Design review: an antibody Fv against the HARE-type domain of RNA polymerase subunit delta

A tyrosine on a loop, next to a glutamate, marked the site where both antibody chains met the target, the HTH HARE-type domain of the probable DNA-directed RNA polymerase subunit delta from Macrococcus caseolyticus. Every structure and binding outcome described here was computed, not measured.

Target sequence: NSFIDLAYMALSEKGKEVNLYELIDEFKAIGNYSDEEVETRVVQFYTDLNTDGRFLSTGEYMWGLRDW

Starting design: VH: QVQLVESGGGVVRPGRSLRLSCAASGFTFLEYWMNWVRQAPGKGLEWVAYINLKSDTIYYRDSVKGRFTISRDDSKNTLYLQMNSLRTEDTAVYYCARAAFLVGSGGKFSTSLDVWGLGTTVTVSS VL: DIVMTQSPLSLSVTPGEPASISCRSSQSVLDEYGLNGLDWYLQKPGHSPQLLIYLASERFSGVPDRFSGSGSGTEYTLKISRVEAEDVGVYYCMQTFREPYTFGQGTKLEIK

Backbone model:
Amino acid sequence: NSFIDLAYMALSEKGKEVNLYELIDEFKAIGNYSDEEVETRVVQFYTDLNTDGRFLSTGEYMWGLRDW
Amino acid sequence: QVQLVESGGGVVRPGRSLRLSCAASGFTFLEYWMNWVRQAPGKGLEWVAYINLKSDTIYYRDSVKGRFTISRDDSKNTLYLQMNSLRTEDTAVYYCARAAFLVGSGGKFSTSLDVWGLGTTVTVSS
Amino acid sequence: DIVMTQSPLSLSVTPGEPASISCRSSQSVLDEYGLNGLDWYLQKPGHSPQLLIYLASERFSGVPDRFSGSGSGTEYTLKISRVEAEDVGVYYCMQTFREPYTFGQGTKLEIK
């Protein structure tokens, strides 16, 4: 249930790069997270996206999986 | 003290090359996306390029694409700009800038250039 | 490319008086997900630019509260409620919504 694990599942299901804000909106719907909860988690999530080898950015806000 | 210091500027003729360096100190360089921004004499700011942590996401403005190469060496805390086939319109002060992840109200966020270097001057003239 | 157009390009302000600078984009820099990719920077004479405002309206750390930003979509405004001598310089808006990132042409603020 960390955001990085949710992102991996969501990107795997969608099969295409996704806007970071769209991913977070999806997390909020699935996990019923408030804006406040997002604010406390988003810095670590962004750090994880940038350091986790499974992910690749195609633009500042567009993210997908490296193995595609 | 967070600091970025550019070097490598100079005066060259069109068609020649220069390599700019940006030495970072006071922060964990490998955790940040980095940018080059330039400013022609008496003119405004013009974004040039960025590079992410792993050097696998890189973007250039069209006017320099194919001629300039942005790179980084995290072991030396240094950002580079290799500038080939220089033109007179590349004459500018070149700044390196750190991109910070900033959070605002309502769970919004952006990346913005929170630390800028001192600049190094490149003059391309015949 | 998204063109950012600032007005005025120059203004001269009596100390203690307000100032307002506008920035218009050729296409929206607010997307359907709420990204409002608009920054404001100040370049003081002889210095490098410094960040003032991000996300159109958020003050960066250490920026005095006399600076405020507003706007959405294609029209954005930076206001200084009471101009001080240290506010002299050139103000730039910048969109970070879509690569290539672009700046406005700058607004020079001077003290009368």
């Amino acid at each position: 249930n960390s955001f990085i694990d949710l992102a991996y599942m969501a990107l795997s299901e969608k099969g295409k790069e996704v806007n970071l804000y769209e991913l977070i909106d999806e997390f909020k719907a699935i996990g019923n997270y408030s804006d406040e909860e997002v604010e406390t988690r988003v810095v670590q999530f962004y750090t994880d996206l940038n350091t986790d080898g499974r992910f690749l950015s195609t633009g500042e806000y567009m993210w997908g999986l490296r193995d595609w | 003290q967070v600091q970025l210091v550019e070097s490598g500027g100079g005066v060259v003729r069109p068609g020649r090359s220069l390599r700019l360096s940006c030495a970072a100190s006071g922060f964990t360089f490998l955790e940040y996306w980095m940018n080059w921004v330039r400013q022609a004499p008496g003119k405004g700011l013009e974004w040039v390029a960025y590079i992410n942590l792993k050097s696998d996401t890189i973007y250039y403005r069209d006017s320099v694409k194919g001629r300039f190469t942005i790179s980084r060496d995290d072991s030396k805390n240094t950002l580079y700009l290799q500038m080939n086939s220089l033109r007179t319109e590349d004459t500018a002060v070149y700044y390196c800038a750190r991109a910070a992840f900033l959070v605002g109200s309502g769970g919004k966020f952006s990346t913005s250039l929170d630390v800028w270097g001192l600049g190094t001057t490149v003059t391309v003239s015949s | 490319d998204i063109v950012m157009t600032q007005s005025p390009l120059s203004l001269s302000v009596t100390p203690g008086e307000p100032a307002s600078i506008s920035c218009r984009s050729s296409q929206s820099v607010l997307d359907e997900y709420g990204l409002n990719g608009l920054d404001w920077y100040l370049q003081k004479p002889g210095h490098s630019p410094q960040l003032l405002i991000y996300l159109a309206s958020e003050r960066f750390s250490g920026v005095p509260d006399r600076f405020s930003g507003s706007g959405s979509g294609t029209e954005y405004t930076l206001k200084i409620s009471r101009v001080e001598a240290e506010d002299v310089g050139v103000y730039y808006c910048m969109q970070t919504f879509r690569e290539p990132y672009t700046f406005g042409q700058g607004t020079k603020l001077e003290i009368k």

Numbering is sequential along each chain and follows no antibody scheme. At the start, CDR-H3 lay against that tyrosine, target Y61, and a helical surface including L20, Y21, V42 and Y46. CDR-H2 faced target N50, S57 and R66, while CDR-L1 covered target Y21 and E22. Each round ranked a variant against the baseline, the best design up to that point.

1. Heavy-chain K54Q/T57L/F101L was probably a neutral change, and the baseline stayed. Glutamine replaced a like-charge pairing with target R66 by a hydrogen bond, while leucine 57 gave up a bond to the target S57 backbone for wider packing. Leucine 101 kept the phenylalanine's partners. Gains and losses may have cancelled.

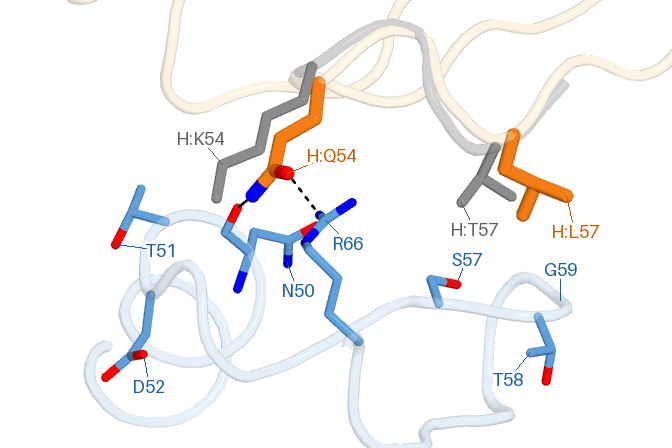
Heavy-chain K54Q/T57L near target N50, S57 and R66, with old side chains gray, new ones orange and target residues blue. The close-ups each come from a single predicted structure, whose polar contacts are dashed; the discussion ignores those that don't recur across predictions.

2. Heavy-chain L53P/T57V/F109I had an unfavorable predicted effect on binding and was dropped. Proline still touched target N50, but valine lost the bond to the target S57 backbone, and isoleucine lost target Y21 and I24. The round could not separate these costs.

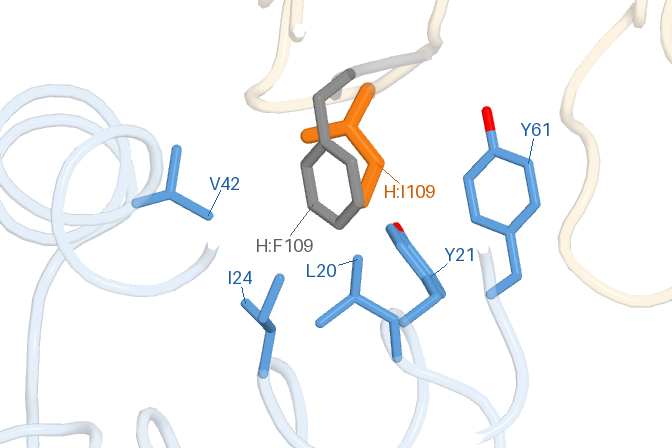
Heavy-chain F109I among target L20, Y21, I24, V42 and Y61.

3. Our model estimated that heavy-chain G107L diminished binding, so the baseline held. The glycine's backbone hydrogen bond to target E39 gave way to packing against D35, V38 and E39. Elsewhere, heavy-chain K54 lost target T51 and heavy-chain F101 lost target V42, which may have outweighed the added surface.

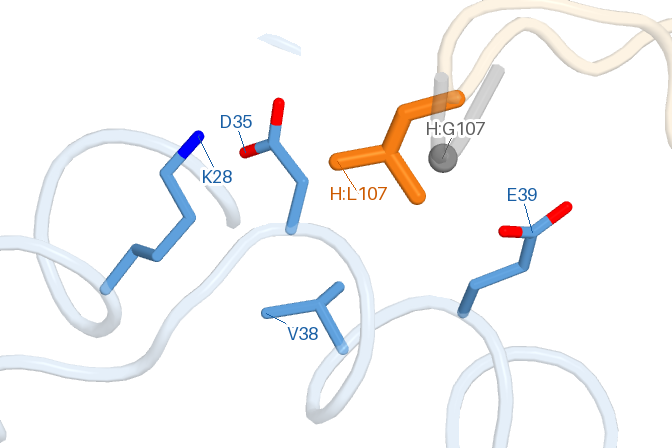
Heavy-chain G107L beside target D35, V38 and E39.

4. L53P in the heavy chain was predicted to strengthen binding and entered the baseline. Proline rested on target N50 as leucine had, but heavy-chain E31, W33 and K54 gained target T47, G59 and the L49 backbone, respectively, while some other contacts lapsed. Proline restricts the backbone, so it may have reseated CDR-H2.

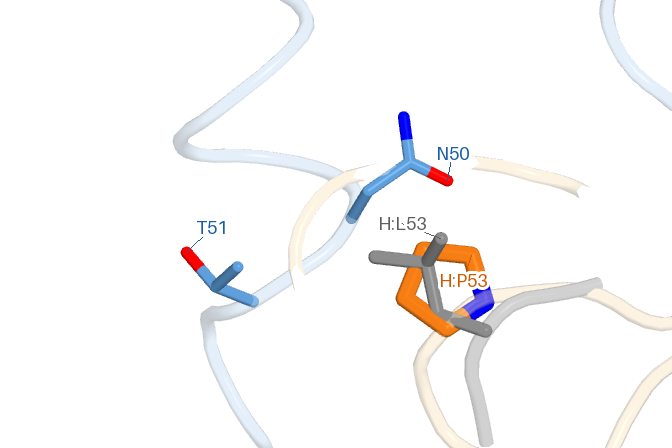
Heavy-chain L53P next to target N50 and T51.

5. With heavy-chain G107L/F109I and light-chain L35A, modelled binding resembled that of the baseline, which stayed. Leucine added packing on target D35 and V38, whereas isoleucine fell short of target I24 and V42, and alanine withdrew from target Y61. Burial gained in one place plausibly offset burial lost in others.

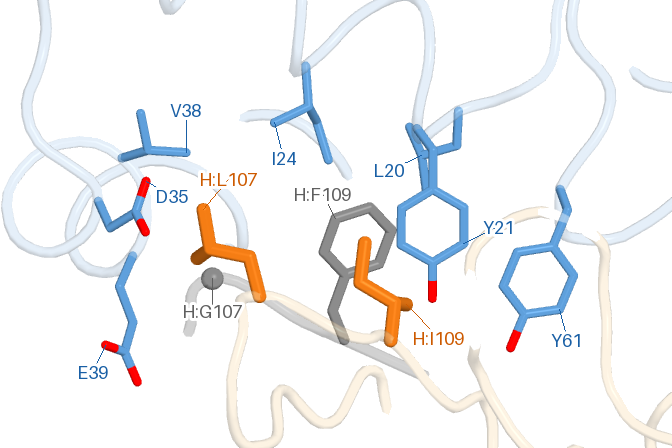
Heavy-chain G107L/F109I with target Y21, I24, D35, V38 and E39.

6. Between the baseline and the heavy-chain V103Y variant, neither was the better predicted binder, so valine remained. Tyrosine kept target E39 and reached V42, but heavy-chain F109 lost that same valine, suggesting that the larger ring merely redistributed the packing.

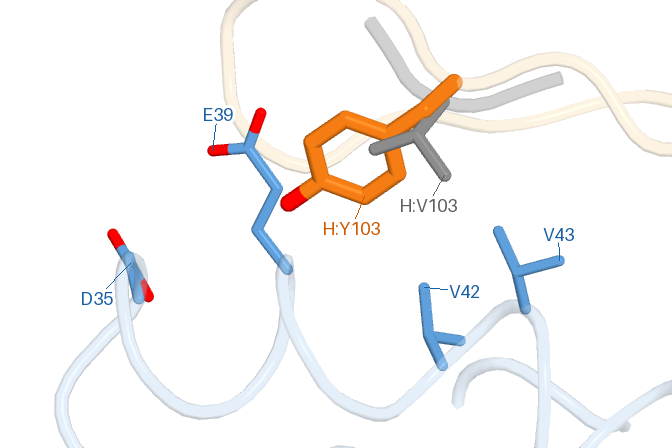
Heavy-chain V103Y near target E39 and V42.

7. Heavy-chain K54Q/D56R with light-chain L35A was probably neutral and was not kept. Glutamine still hydrogen-bonded to the target backbone, and alanine only grazed target Y21. Arginine turned the salt bridge with target R66 into a like-charge contact, so that bridge appeared dispensable, at least once the neighboring lysine's charge was gone.

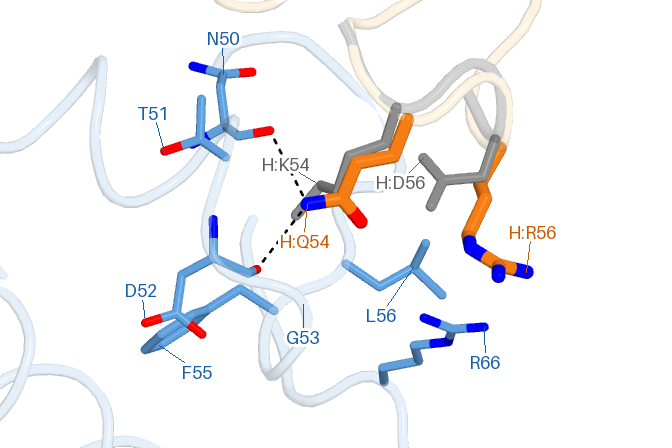
Heavy-chain K54Q/D56R facing target N50, D52, L56 and R66.

8. For heavy-chain T57A with light-chain Y33V/L35K, the computed effect on binding was neutral, leaving the baseline in place. Alanine lost the hydrogen bonds to target S57, and valine kept target Y21 but lost N19 and E22. Lysine lay against target Y21 and Y61, as leucine had. New contacts from heavy-chain K54 may have compensated for the losses.

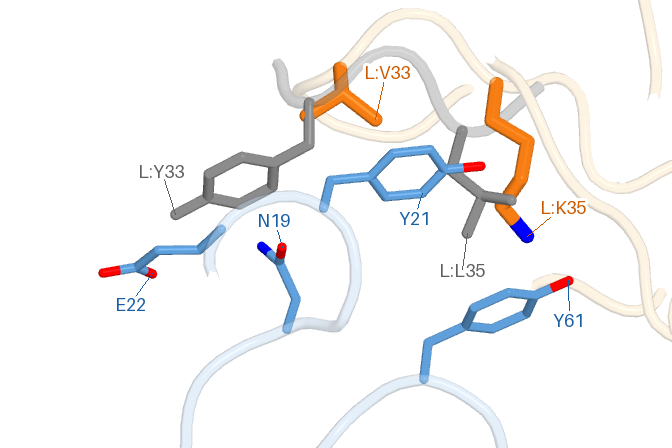
Light-chain Y33V/L35K with target N19, Y21, E22 and Y61.

9. Our model estimated that heavy-chain D56Y/F101L with light-chain L35A did not change binding, and the baseline stood. Tyrosine exchanged the salt bridge to target R66 for hydrogen bonds to the backbone of F55 and S57. Leucine held target V42 and Y46 but released L20 and V43, and alanine lost target Y61.

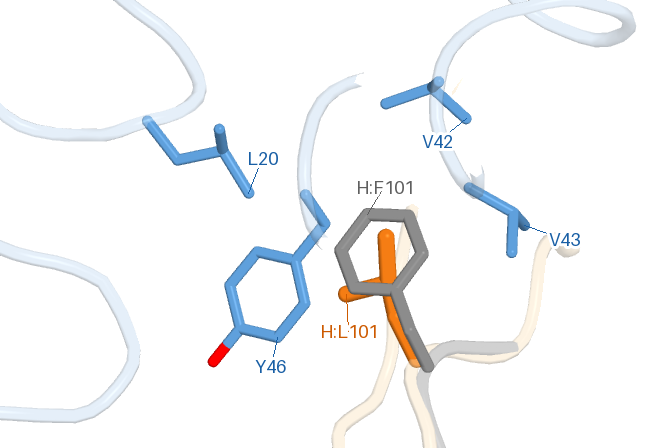
Heavy-chain F101L among target L20, V42, V43 and Y46.

10. K54P/F101V/V103K in the heavy chain was predicted to weaken binding and was set aside. Proline, which has no hydrogen-bond donor, lost the lysine's bonds to the backbone of target L49, D52 and F55. Valine lost target L20 and V42. The contacts of lysine 103 with target E39 and V43 apparently could not make up the difference.

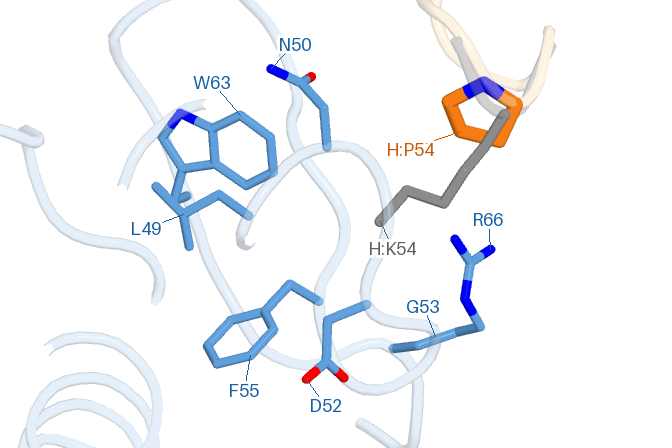
Heavy-chain K54P near target L49, D52 and F55.

11. With heavy-chain G107L, predicted binding slightly surpassed that of the baseline, and the replacement was carried forward. As in round 3, a hydrogen bond to target E39 became packing on D35, V38 and E39. This time heavy-chain P53 was present and F101 kept target V42, so the value of the trade seemed to depend on its surroundings.

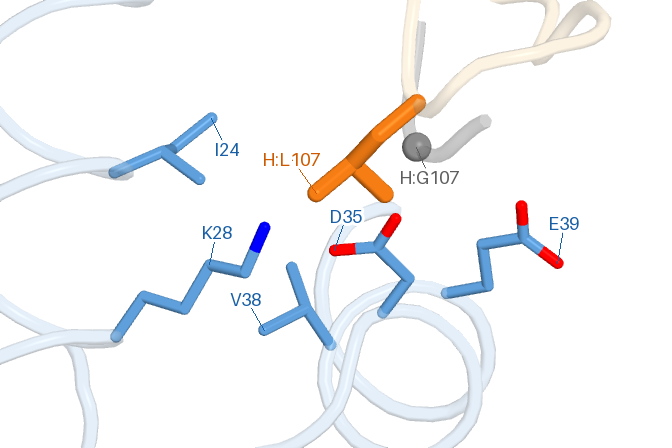
Heavy-chain G107L alongside target D35, V38 and E39.

12. Of the baseline and the heavy-chain T57V variant, the better predicted binder was the baseline. Valine, similar in shape but lacking the hydroxyl, lost the bond to the target S57 backbone and barely reached T58. The missing bond was probably not the whole reason, since leucine and alanine also lacked it in neutral combinations.

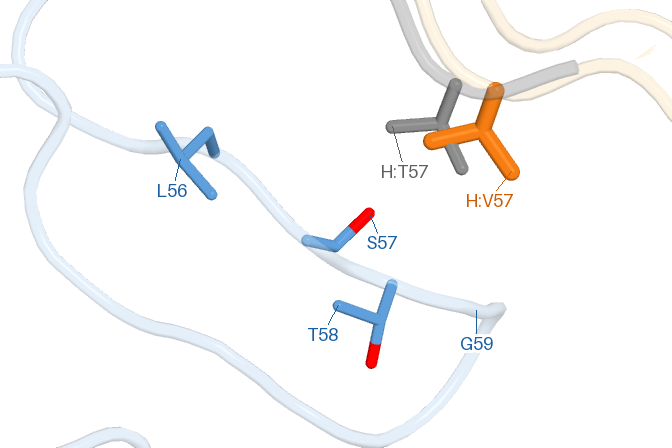
Heavy-chain T57V beside target S57, T58 and G59.

13. Heavy-chain D56Y/F101L with light-chain L35A gave a better predicted binder, which became the baseline. Tyrosine lay on target L56 and bonded to the S57 backbone, leucine sat on target V42 and Y46, and alanine grazed target Y21. The only sequence difference from round 9 was heavy-chain L107. Heavy-chain F109 regained target L20, lost when L107 arrived, so the set may have helped CDR-H3 settle, though no single replacement could be credited.

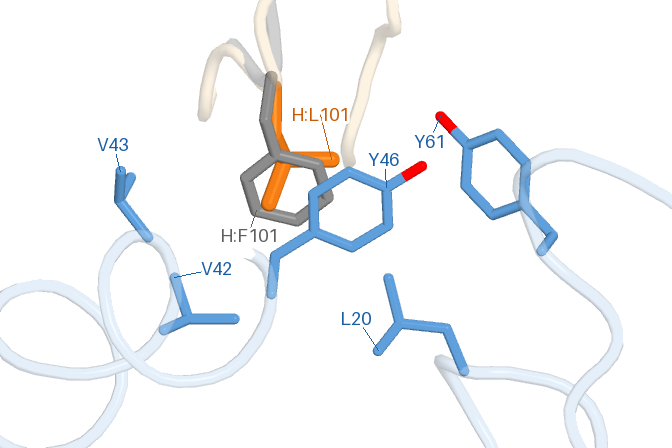
Heavy-chain F101L with target L20, V42, V43 and Y46.

14. Heavy-chain E31T was probably a neutral change and was not adopted. Threonine touched target T47 and T51 just as glutamate had, which suggested that this position had little need for a charge.

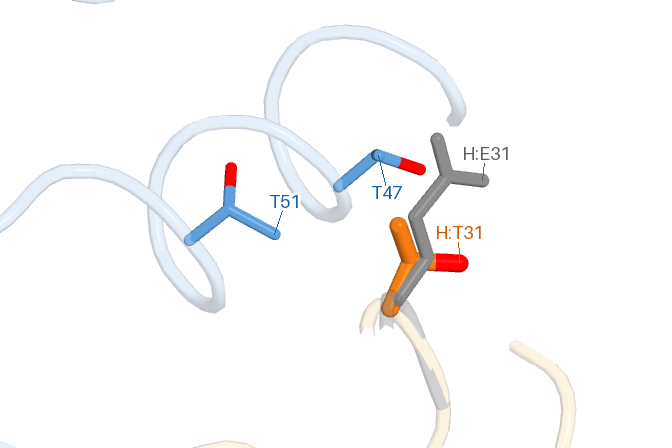
Heavy-chain E31T next to target T47 and T51.

15. Heavy-chain L30H/W33Y/F109V had a strongly unfavorable predicted effect and was dropped. Position 30 stayed peripheral. Tyrosine lost the tryptophan's hydrogen bond to target N50 and its packing on G59 and E60, while valine lost target L20, I24 and V42. Shrinking two large aromatic side chains together was the likely cause.

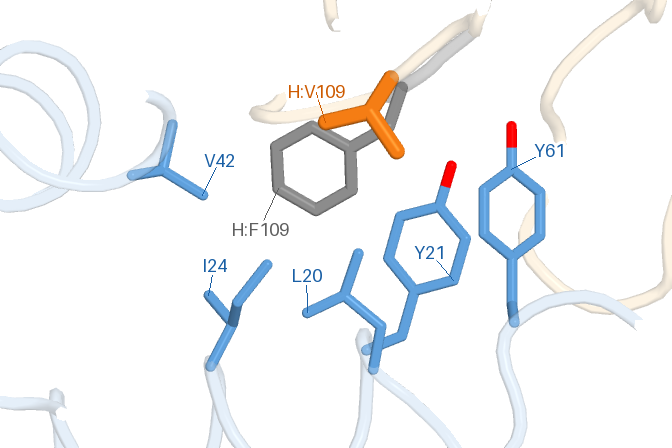
Heavy-chain F109V among target L20, Y21, I24, V42 and Y61.

16. Our model estimated that heavy-chain L30N/K54I/S110V diminished binding, so none was kept. Asparagine hardly met the target. Isoleucine could not reproduce the lysine's bonds to the backbone of target D52 and F55, and position 110 lost its backbone bond to target Y61, as did heavy-chain F109. Either region could have been responsible.

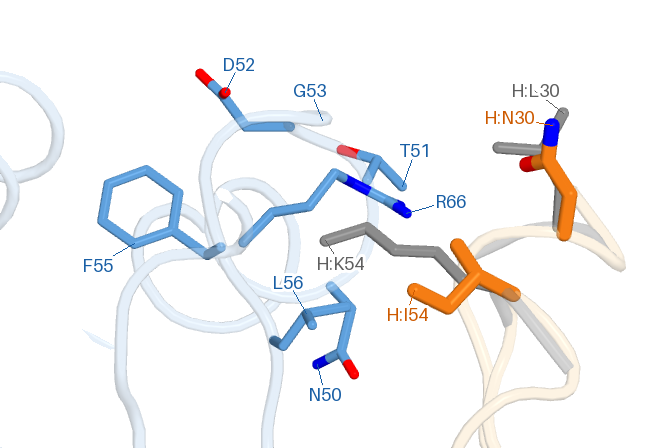
Heavy-chain L30N/K54I near target T51, D52 and F55.

17. With heavy-chain L101I, computed binding trailed that of the baseline, and leucine stayed. The side chain kept target Y46 but shifted from V42 to V43, and heavy-chain T111 lost its backbone bond to target Y61. Branching next to the backbone may have fitted poorly, as valine also missed V42 in round 10.

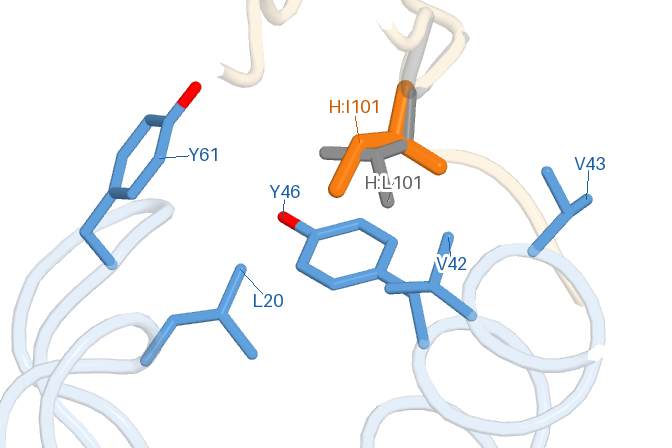
Heavy-chain L101I with target V42, V43, Y46 and Y61.

18. Of the baseline and the heavy-chain L101Y variant, the baseline was by far the better predicted binder. Tyrosine added target L20 and V43, but heavy-chain F109 lost target L20 and Y61. Because phenylalanine had been tolerated here, ring size alone seemed an unlikely cause. The extra hydroxyl may have crowded F109 or been costly to bury.

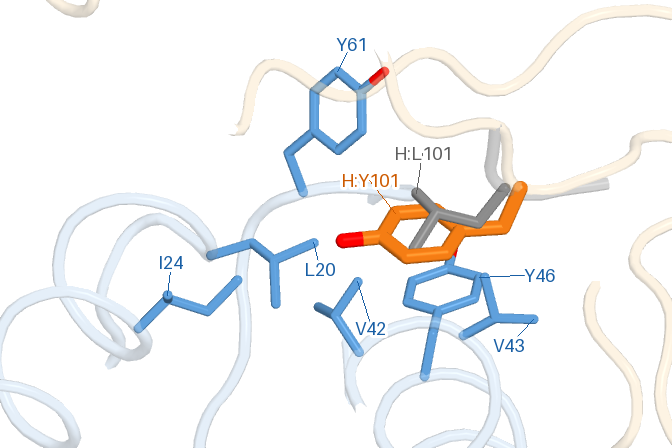
Heavy-chain L101Y among target L20, V42, V43, Y46 and Y61.

19. Heavy-chain Y56R was probably neutral, and tyrosine remained. Arginine kept target L56, lost S57 and brought a positive charge close to target R66. The contacts did not explain why this carried no evident cost.

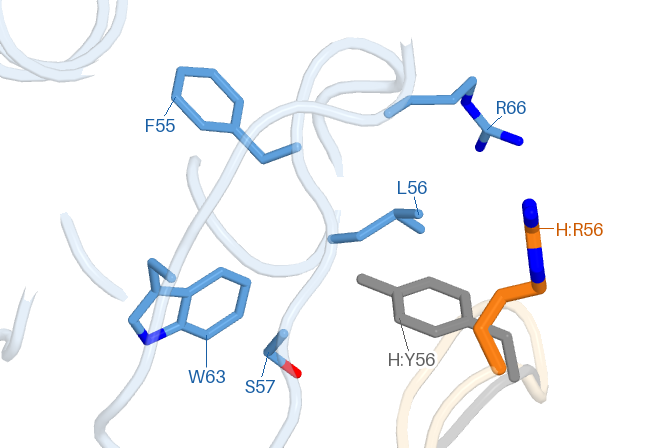
Heavy-chain Y56R near target L56, S57 and R66.

The best design overall was the round 13 variant, with heavy-chain L53P/D56Y/F101L/G107L and light-chain L35A. Its predicted binding ranked far above that of the start, and its interface was modelled with confidence.

Final design: VH: QVQLVESGGGVVRPGRSLRLSCAASGFTFLEYWMNWVRQAPGKGLEWVAYINPKSYTIYYRDSVKGRFTISRDDSKNTLYLQMNSLRTEDTAVYYCARAALLVGSGLKFSTSLDVWGLGTTVTVSS VL: DIVMTQSPLSLSVTPGEPASISCRSSQSVLDEYGANGLDWYLQKPGHSPQLLIYLASERFSGVPDRFSGSGSGTEYTLKISRVEAEDVGVYYCMQTFREPYTFGQGTKLEIK

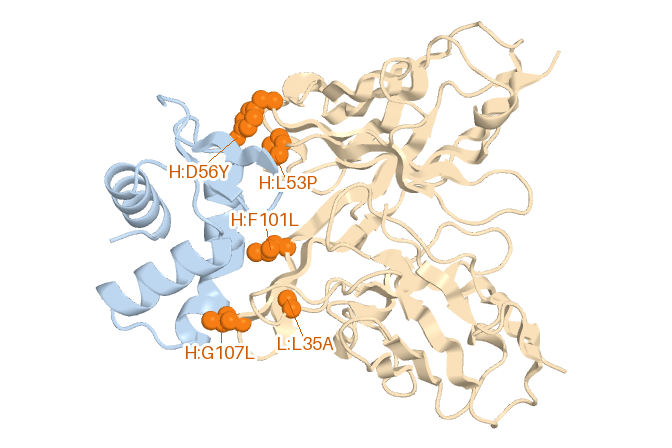
The whole final complex, with the target pale blue, the binder pale orange and side chains that differ from the start as orange spheres.

Against this target, the predictions favored a hydrophobic CDR-H3 fitted closely to the helical surface. Heavy-chain F109 spanned target L20, Y21, I24, V42 and Y61, and smaller side chains there appeared only in neutral or worse combinations. Heavy-chain position 101 suited leucine or phenylalanine against target V42 and Y46, while leucine at 107 helped slightly, and only with P53 present. Heavy-chain W33 and T111 supplied hydrogen bonds to target N50 and E60.

In heavy-chain CDR-H2, the predictions favored proline at 53 and threonine at 57. Combined replacements also pointed to a donor such as lysine or glutamine at 54, able to reach the target backbone. Heavy-chain positions 31, 56 and 103 and light-chain position 35 appeared permissive. The clearest choices to avoid in the heavy chain were tyrosine or isoleucine at 101, valine at 57, and shrinking W33 and F109 together.